# Side-chain swaps in a nanobody against an alphabaculovirus endonuclease

The target is an endonuclease from an unclassified Alphabaculovirus.

Target sequence: MFDNRLYSIYIIQTDKNQYYTGITSNVKKRFQQHVNGNGAKFLKCKNKIELVFQTPYTMCLSCSLKVEKKIKKRTKAFKIKLIKGCVDITKLVPPICRKRLCK

Starting nanobody, numbered sequentially along the chain: QVQLQESGGGLVQAGGSLRLSCAVSGSSVDDLRVGWYRQAPGKQREFVASIGVFGTTRYRDSVKGRFTISRDNAKNTVYLQMNSLKPEDTAVYYCNARVYYRWSPSEPGDYWGQGTQVTVSS

Computed backbone of the complex, before any changes:
């Protein structure tokens, strides 16, 4: 009914240097689902995937979905800068949700 | 904070083997993406191999099948086993660690070791 879980935004790199953005309340479990072929369609049939970025679990589902959507629209170059720590991802968070980012 | 110390370099004849070590302090090795890069004189630093936080390995095509990266959590160390070495493998080899778990860019994302020389003679 009501989802009180906090979510991480994560990025997976494929063996073809493609970047998949997702959200989850459990990155390790979700990563294993992707490895087993029970996850995202984009990641099916990829030989190797690697977790290359994750946030702490500090956003509600609604805000995490909005941030995920914003990141998915960005270029590959932007995602690489984000992974390298050159981007302040908090600037993508809706103002109402920013207070929860430092938990 | 995170410190990386490479060892295991040296002079070896073509066809020989070396094992490089990257000892990690200041963090657990399984919380980091650890990789090896190399730089020959007059060339740009290039990727060699990496091991991700959940164990995914990656290799530069020219070393695939000859080099093996591995992680020993008990010793907090990453190894690069280099077999069938060629003169073109001659370079300074650098260990790199990348923090993947972050929210703010205020902390460094990458850490580098001092490098270890590998020289492969013909």
């Amino acid at each position: 009914m009501f989802d009180n879980r906090l979510y991480s935004i994560y990025i997976i790199q494929t063996d073809k240097n493609q970047y998949y953005t997702g959200i989850t309340s459990n990155v390790k479990k979700r990563f294993q689902q992707h490895v087993n072929g029970n996850g995202a369609k984009f990641l099916k049939c990829k030989n190797k995937i690697e977790l290359v970025f994750q946030t702490p679990y500090t956003m509600c589902l609604s805000c995490s979905l909005k941030v995920e959507k914003k990141i998915k629209k960005r270029t590959k170059a932007f995602k690489i800068k984000l992974i390298k720590g050159c981007v302040d991802i908090t600037k993508l968070v809706p103002p109402i949700c920013r207070k929860r980012l430092c938990k | 904070q995170v410190q990386l110390q490479e060892s295991g370099g040296g002079l070896v004849q073509a066809g020989g083997s070396l094992r490089l070590s990257c000892a990690v302090s200041g963090s657990s090795v399984d919380d980091l993406r650890v990789g090896w890069y190399r730089q020959a004189p007059g060339k740009q630093r290039e990727f060699v191999a990496s091991i991700g936080v959940f164990g995914t390995t990656r290799y530069r095509d020219s070393v695939k099948g000859r080099f093996t990266i591995s992680r020993d959590n008990a010793k907090n160390t990453v190894y690069l086993q280099m077999n069938s070495l060629k003169p073109e493998d001659t370079a300074v080899y650098y260990c790199n660690a990348r923090v993947y778990y972050r929210w703010s860019p205020s902390e460094p994302g990458d850490y580098w070791g001092q490098g270890t020389q590998v020289t492969v003679s013909s």

All structures and binding outcomes here are computed predictions, and none comes from an experiment.

## 1. Position 57

The swap is T to W at position 57 in the binder's CDR2, where threonine makes a backbone hydrogen bond to target K48. With it in place, the binder is predicted to underperform the starting design, which remains the current lead. No reliable pose emerges, perhaps because the large indole is hard to accommodate.

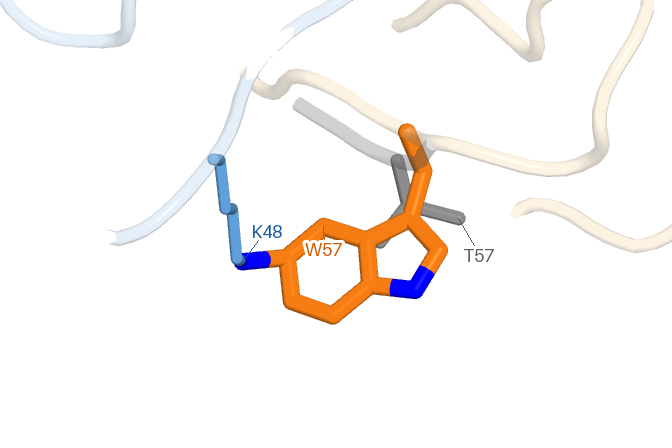
T to W at position 57 near K48, with the old side chain gray, the new one orange and target residues blue. The close-ups each come from a single predicted structure, whose polar contacts are dashed; some don't hold up in repeat predictions, and the text doesn't count them.

## 2. Position 100

Y to F at position 100 removes a hydroxyl from a CDR3 residue that lies against target L51, F53 and Q54, pairing backbones with Q54. Predicted affinity stays about where it was, and the swap is not kept. Phenylalanine touches target L51, V52 and F53, while binder residues 100 and 102 lose their backbone bonds to Q54. The hydroxyl appears dispensable despite this rearrangement.

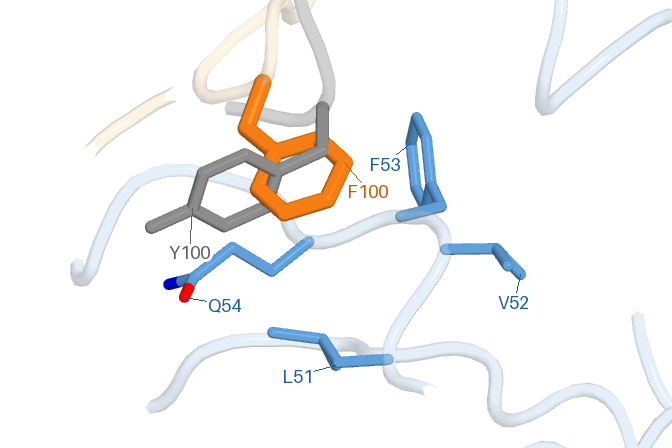
Y to F at position 100, with target L51, V52, F53 and Q54.

## 3. Positions 56, 100, 101 and 103

This variant combines T to W at position 56, Y to W at 100, Y to M at 101 and W to I at 103. The old residues cover target K48 to E50, the strand from L51 onward, and a hydrophobic patch including P56, M59 and I89. The predicted effect is much weaker binding. No dependable pose is found, and blame cannot be divided among the swaps.

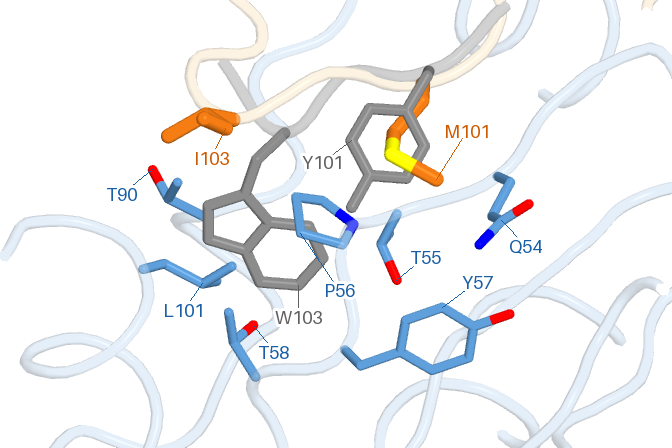
W to I at position 103 and Y to M at 101, near target Q54 to T58.

## 4. Position 56

T to F at position 56 replaces a threonine that nestles against target K48, I49 and E50 and hydrogen-bonds to the I49 backbone. The prediction is a severe impairment, with no settled pose. Phenylalanine lacks a hydroxyl and probably overfills the site.

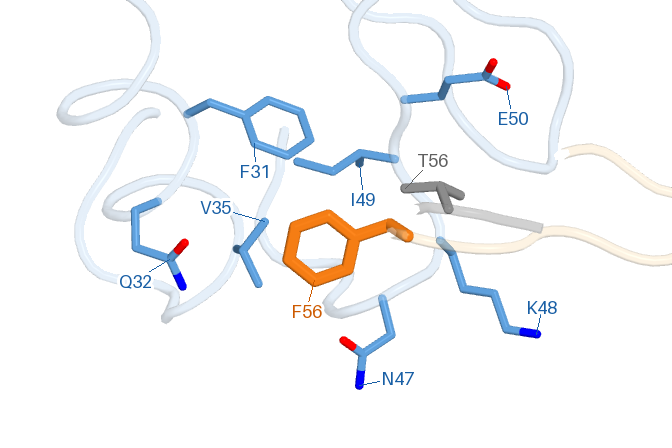
T to F at position 56, with target residues including K48, I49 and E50.

## 5. Positions 54, 56, 101 and 105

The swaps are F to Y at position 54, T to I at 56, Y to S at 101 and P to T at 105. On the target, the old residues touch, respectively, K28, F31 and L51; K48 to E50; Q54 and P56; and V87 and D88. This variant's computed binding is far weaker than the current lead's, and its placement is uncertain. Losing the hydroxyl at 56 is one untested suspect.

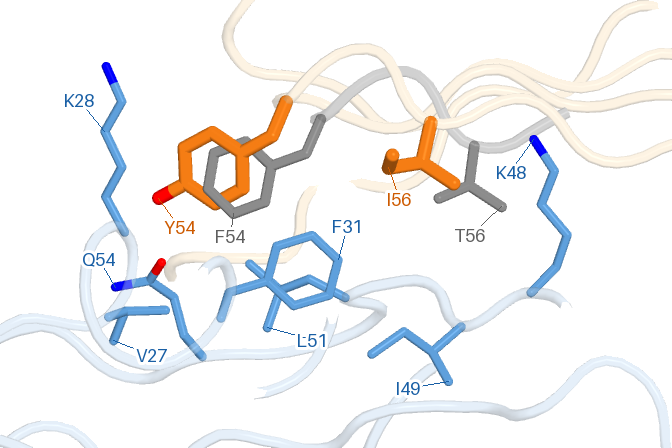
F to Y at position 54 and T to I at 56, near target K28, F31, K48 and I49.

## 6. Position 101

Y to R at position 101 replaces a ring resting on target Q54 and P56. The binder's predicted hold tightens, and this variant becomes the current lead. Arginine touches only Q54, but binder W103 gains a backbone bond with target I89, and binder S104 meets target D88. Removing the ring may let CDR3 settle more favorably.

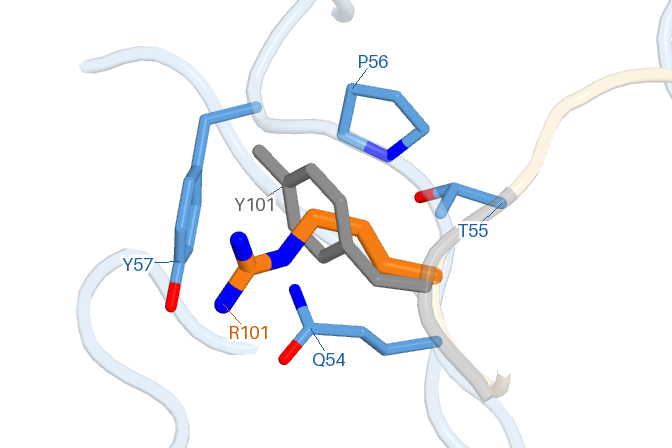
Y to R at position 101, with target Q54 to Y57.

## 7. Positions 54, 57, 98 and 100

Here the swaps are F to G at position 54, T to S at 57, R to K at 98 and Y to L at 100. Binder F54 covers target V27, K28, F31 and L51, T57 bonds to K48, R98 grazes I83 and K84, and Y100 lines the strand. The variant is predicted to underperform the current lead badly.

Serine and leucine preserve the backbone bonds, lysine makes no lasting contact, and glycine only brushes target F31. Lost aromatic packing is a plausible cause, which new salt bridges from binder D30 and D31 to target K28 do not offset.

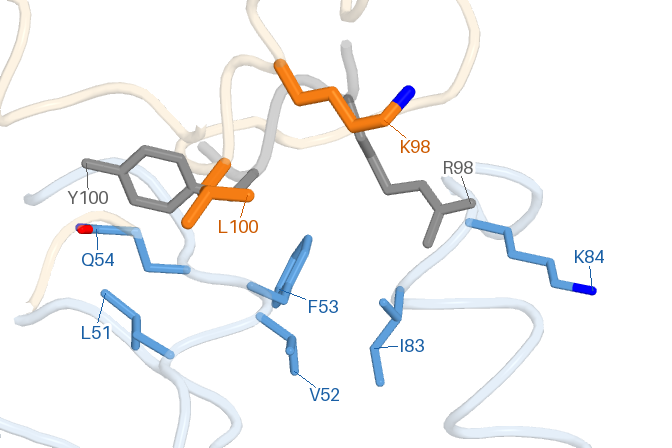
Y to L at position 100 and R to K at 98, near target L51 to Q54, I83 and K84.

## 8. Position 58

R to P at position 58 removes a salt bridge with target E50 and a hydrogen bond to the target's Q13 backbone. Predicted affinity falls sharply, and no convincing pose remains. Proline can supply neither interaction and may also distort the binder's backbone.

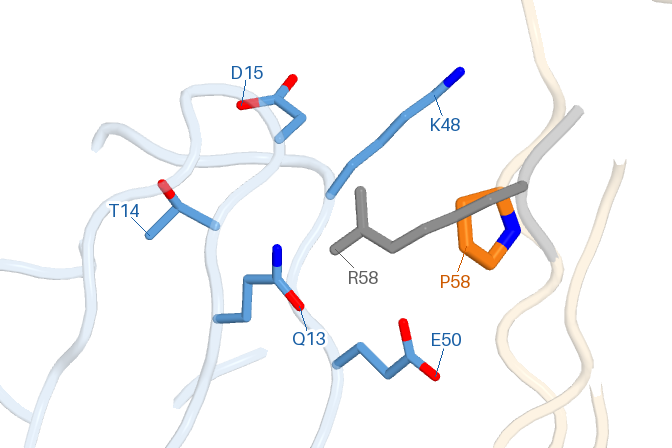
R to P at position 58, with target residues including Q13 and E50.

## 9. Positions 54, 57, 99 and 104

This variant carries F to Y at position 54, T to Q at 57, V to P at 99 and S to G at 104. Binder F54 sits on the target's F31 patch, T57 bonds to K48, V99 has no stable partner and S104 touches D88. The predicted effect is stronger binding, and all four swaps enter the current lead.

Tyrosine retains target K28, F31 and L51, glutamine keeps the backbone bond, and proline and glycine make only glancing contacts. Binder S106 now pairs backbones with target G85, although binder R98 approaches the like-charged target K84. A reshaped CDR3 could explain the gain, but no swap can be credited alone.

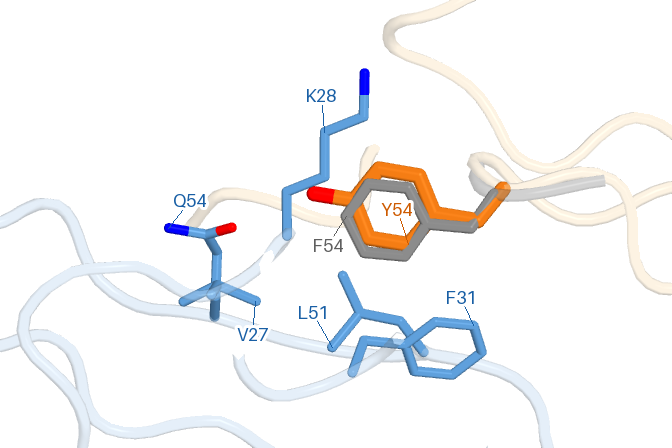
F to Y at position 54, with target residues including K28, F31 and L51.

## 10. Position 103

W to L at position 103 shrinks a residue spanning target T55, P56, T58, M59, I89, T90 and L101. The prediction is a wash, so tryptophan stays. Leucine loses T58 and M59 but keeps the rest, including the I89 backbone bond. A smaller hydrophobic group apparently suffices.

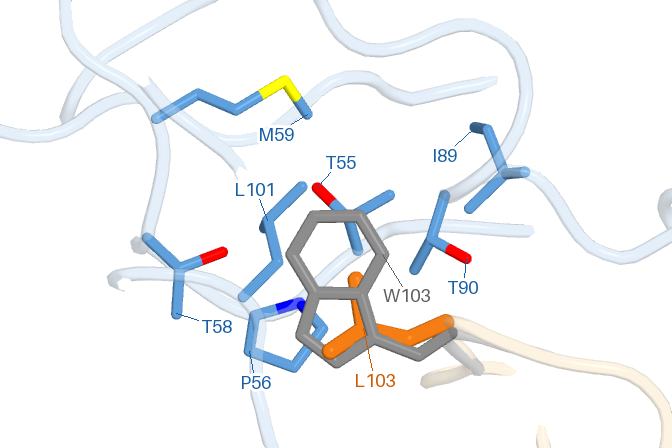
W to L at position 103, with target residues including P56, M59 and I89.

## 11. Position 102

R to Y at position 102 changes a residue that touches target F53 and G85 and bonds to the backbones of Q54 and I83. The variant's modelled binding is weaker than the current lead's. Tyrosine keeps much of this but bonds to target L82 instead of I83, while binder W103 loses target T58 and T90. Arginine's flexible, positive side chain may better suit the backbone carbonyls at this helix end.

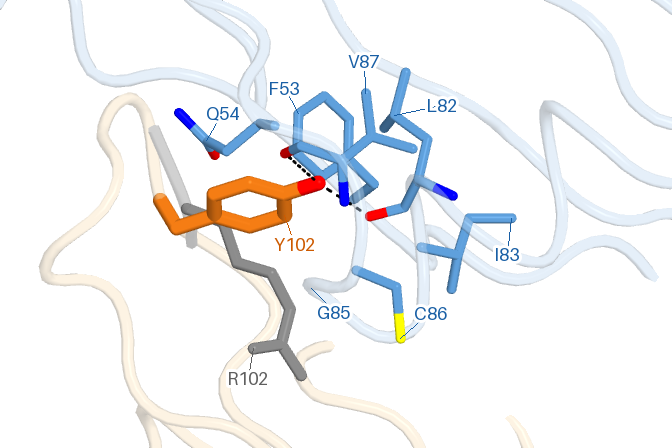
R to Y at position 102, with target residues including F53, L82 and I83.

## 12. Position 106

S to P at position 106 replaces the serine paired with the backbone of target G85. The predicted hold tightens, making this the current lead. Proline lies against target C86, V87 and D88, and binder E107 takes over the G85 bond. Although binder W103 loses its I89 backbone bond, added packing and a stiffer loop probably compensate.

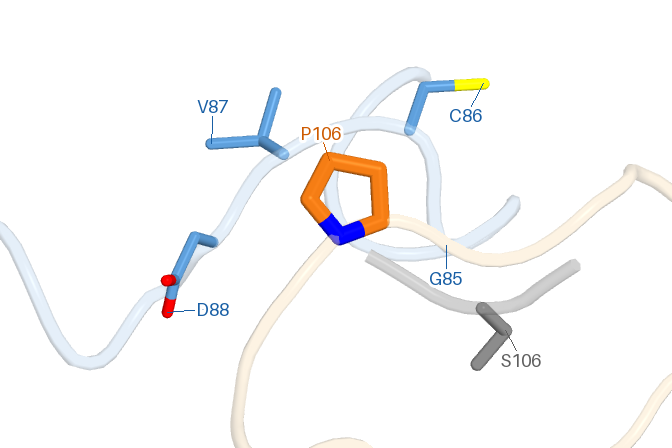
S to P at position 106 beside target G85 to D88, with the old binder laid onto the new pose.

## 13. Position 56

T to S at position 56 removes a methyl group from a residue touching target K48 and E50 and bonded to I49. The binder is expected to underperform the current lead. Serine keeps the hydrogen bond but loses the packing, and binder R58 loses bonds to target Q13 and K48. Given the phenylalanine result, this site seems to need both threonine's modest bulk and its polarity.

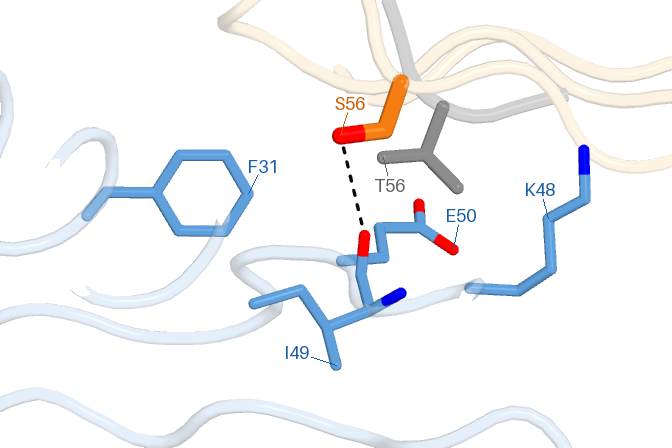
T to S at position 56, with target F31, K48, I49 and E50.

## 14. Position 101

R to L at position 101 replaces an arginine that touches only target Q54. Predicted affinity rises, and leucine joins the current lead. It spreads across target Q54, T55 and P56, while binder W103 regains target T58. A compact nonpolar side chain seems to fit this surface better than arginine or the original ring.

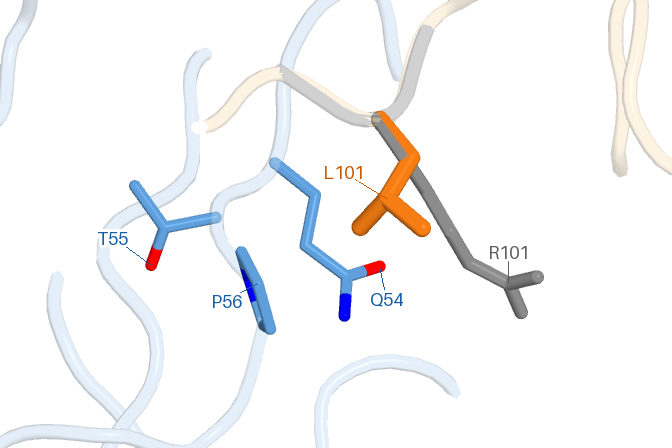
R to L at position 101, with target Q54, T55 and P56.

## 15. Positions 53, 54, 101 and 102

The swaps are V to L at position 53, Y to G at 54, L to V at 101 and R to V at 102. The first pair of positions shares target L51, and the second shares target Q54. The expected effect is far weaker binding, without a credible pose. Stripping packing from both loops may be responsible, though no swap is isolated.

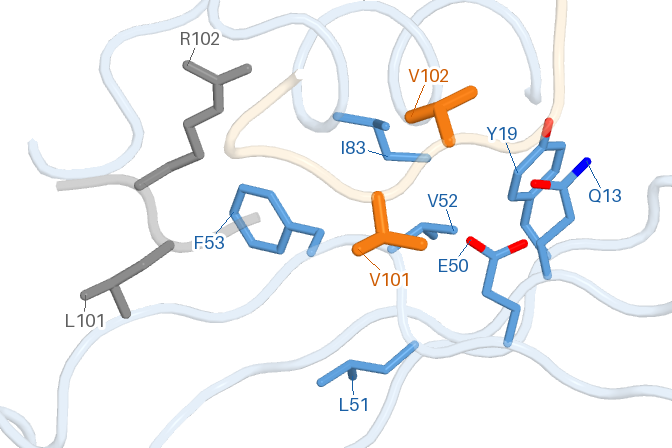
R to V at position 102 and L to V at 101, laid onto the earlier pose, with target residues including F53 and I83.

## 16. Position 106

P to L at position 106 replaces the ring lying on target C86 and V87. The prediction is an impairment. Leucine touches target G85 instead, and binder E107 loses its backbone bond there. Since serine also fares worse, proline's constrained shape probably matters more than hydrophobicity alone.

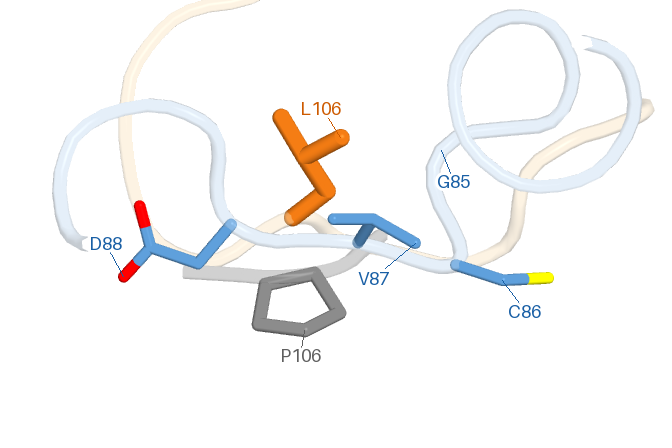
P to L at position 106, with target G85 to D88.

## 17. Positions 33, 98, 100 and 104

This variant combines R to H at position 33, R to G at 98, Y to R at 100 and G to P at 104. Binder R33 in CDR1 forms a salt bridge with target E50, R98 sits near K84, Y100 lies on L51 and Q54, and G104 skims V87 to T90. Computed binding is much weaker than the current lead's, and no pose is trustworthy. Losing the salt bridge and placing charge beside target L51 could both contribute.

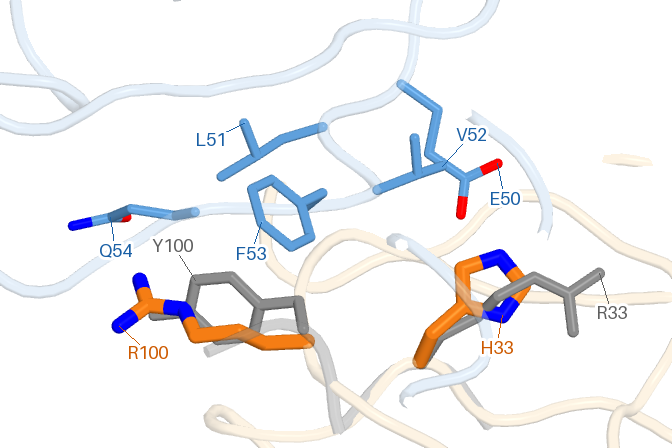
Y to R at position 100 and R to H at 33, laid onto the earlier pose, with target E50 to Q54.

## 18. Position 52

G to N at position 52 adds a side chain where the binder only grazes target E50. The predicted hold loosens greatly, leaving no well-defined pose. Asparagine may crowd the approach to E50 or disturb CDR2; the sparse contacts cannot say which.

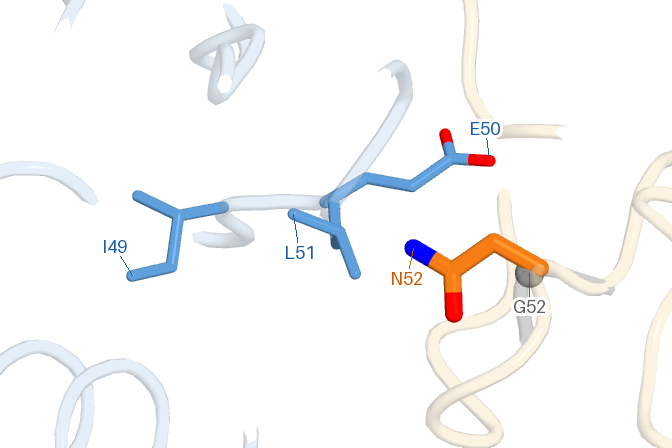
G to N at position 52, laid onto the earlier pose, with target I49, E50 and L51.

## What the target favors

The best design is variant 14, which has a confidently modelled interface and is predicted to bind far better than the start. It carries F to Y at position 54, T to Q at 57, V to P at 99, Y to L at 101, S to G at 104 and S to P at 106.

Final sequence: QVQLQESGGGLVQAGGSLRLSCAVSGSSVDDLRVGWYRQAPGKQREFVASIGVYGTQRYRDSVKGRFTISRDNAKNTVYLQMNSLKPEDTAVYYCNARPYLRWGPPEPGDYWGQGTQVTVSS

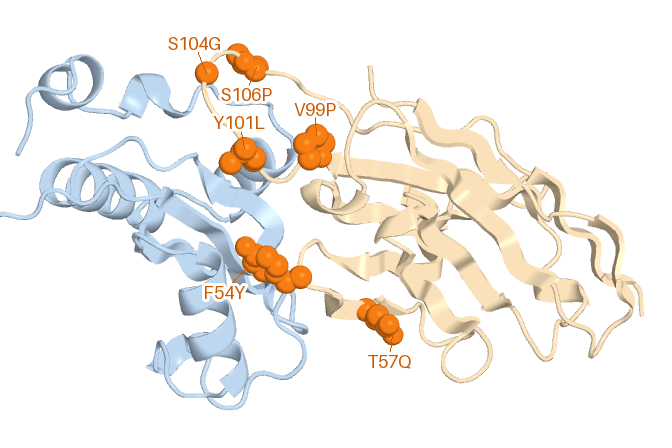
The final complex, with the target pale blue, the binder pale orange and changed side chains as orange spheres.

In CDR1 and CDR2, the predictions favor arginines at 33 and 58 facing target E50, glycine at 52, an aromatic ring at 54 against target F31 and L51, and threonine at 56 beside target I49.

In CDR3, they favor an aromatic residue at 100, leucine at 101 and arginine at 102 along the target strand around Q54. Tryptophan or leucine at 103 covers the target's P56 and I89 patch, and proline at 106 fits against target C86 and V87.

They disfavor added bulk at 52, large rings at 56 and 57, serine at 56, proline at 58, tyrosine at 102 and leucine at 106. Glycine at 54 is also suspect, though it appears only alongside other swaps.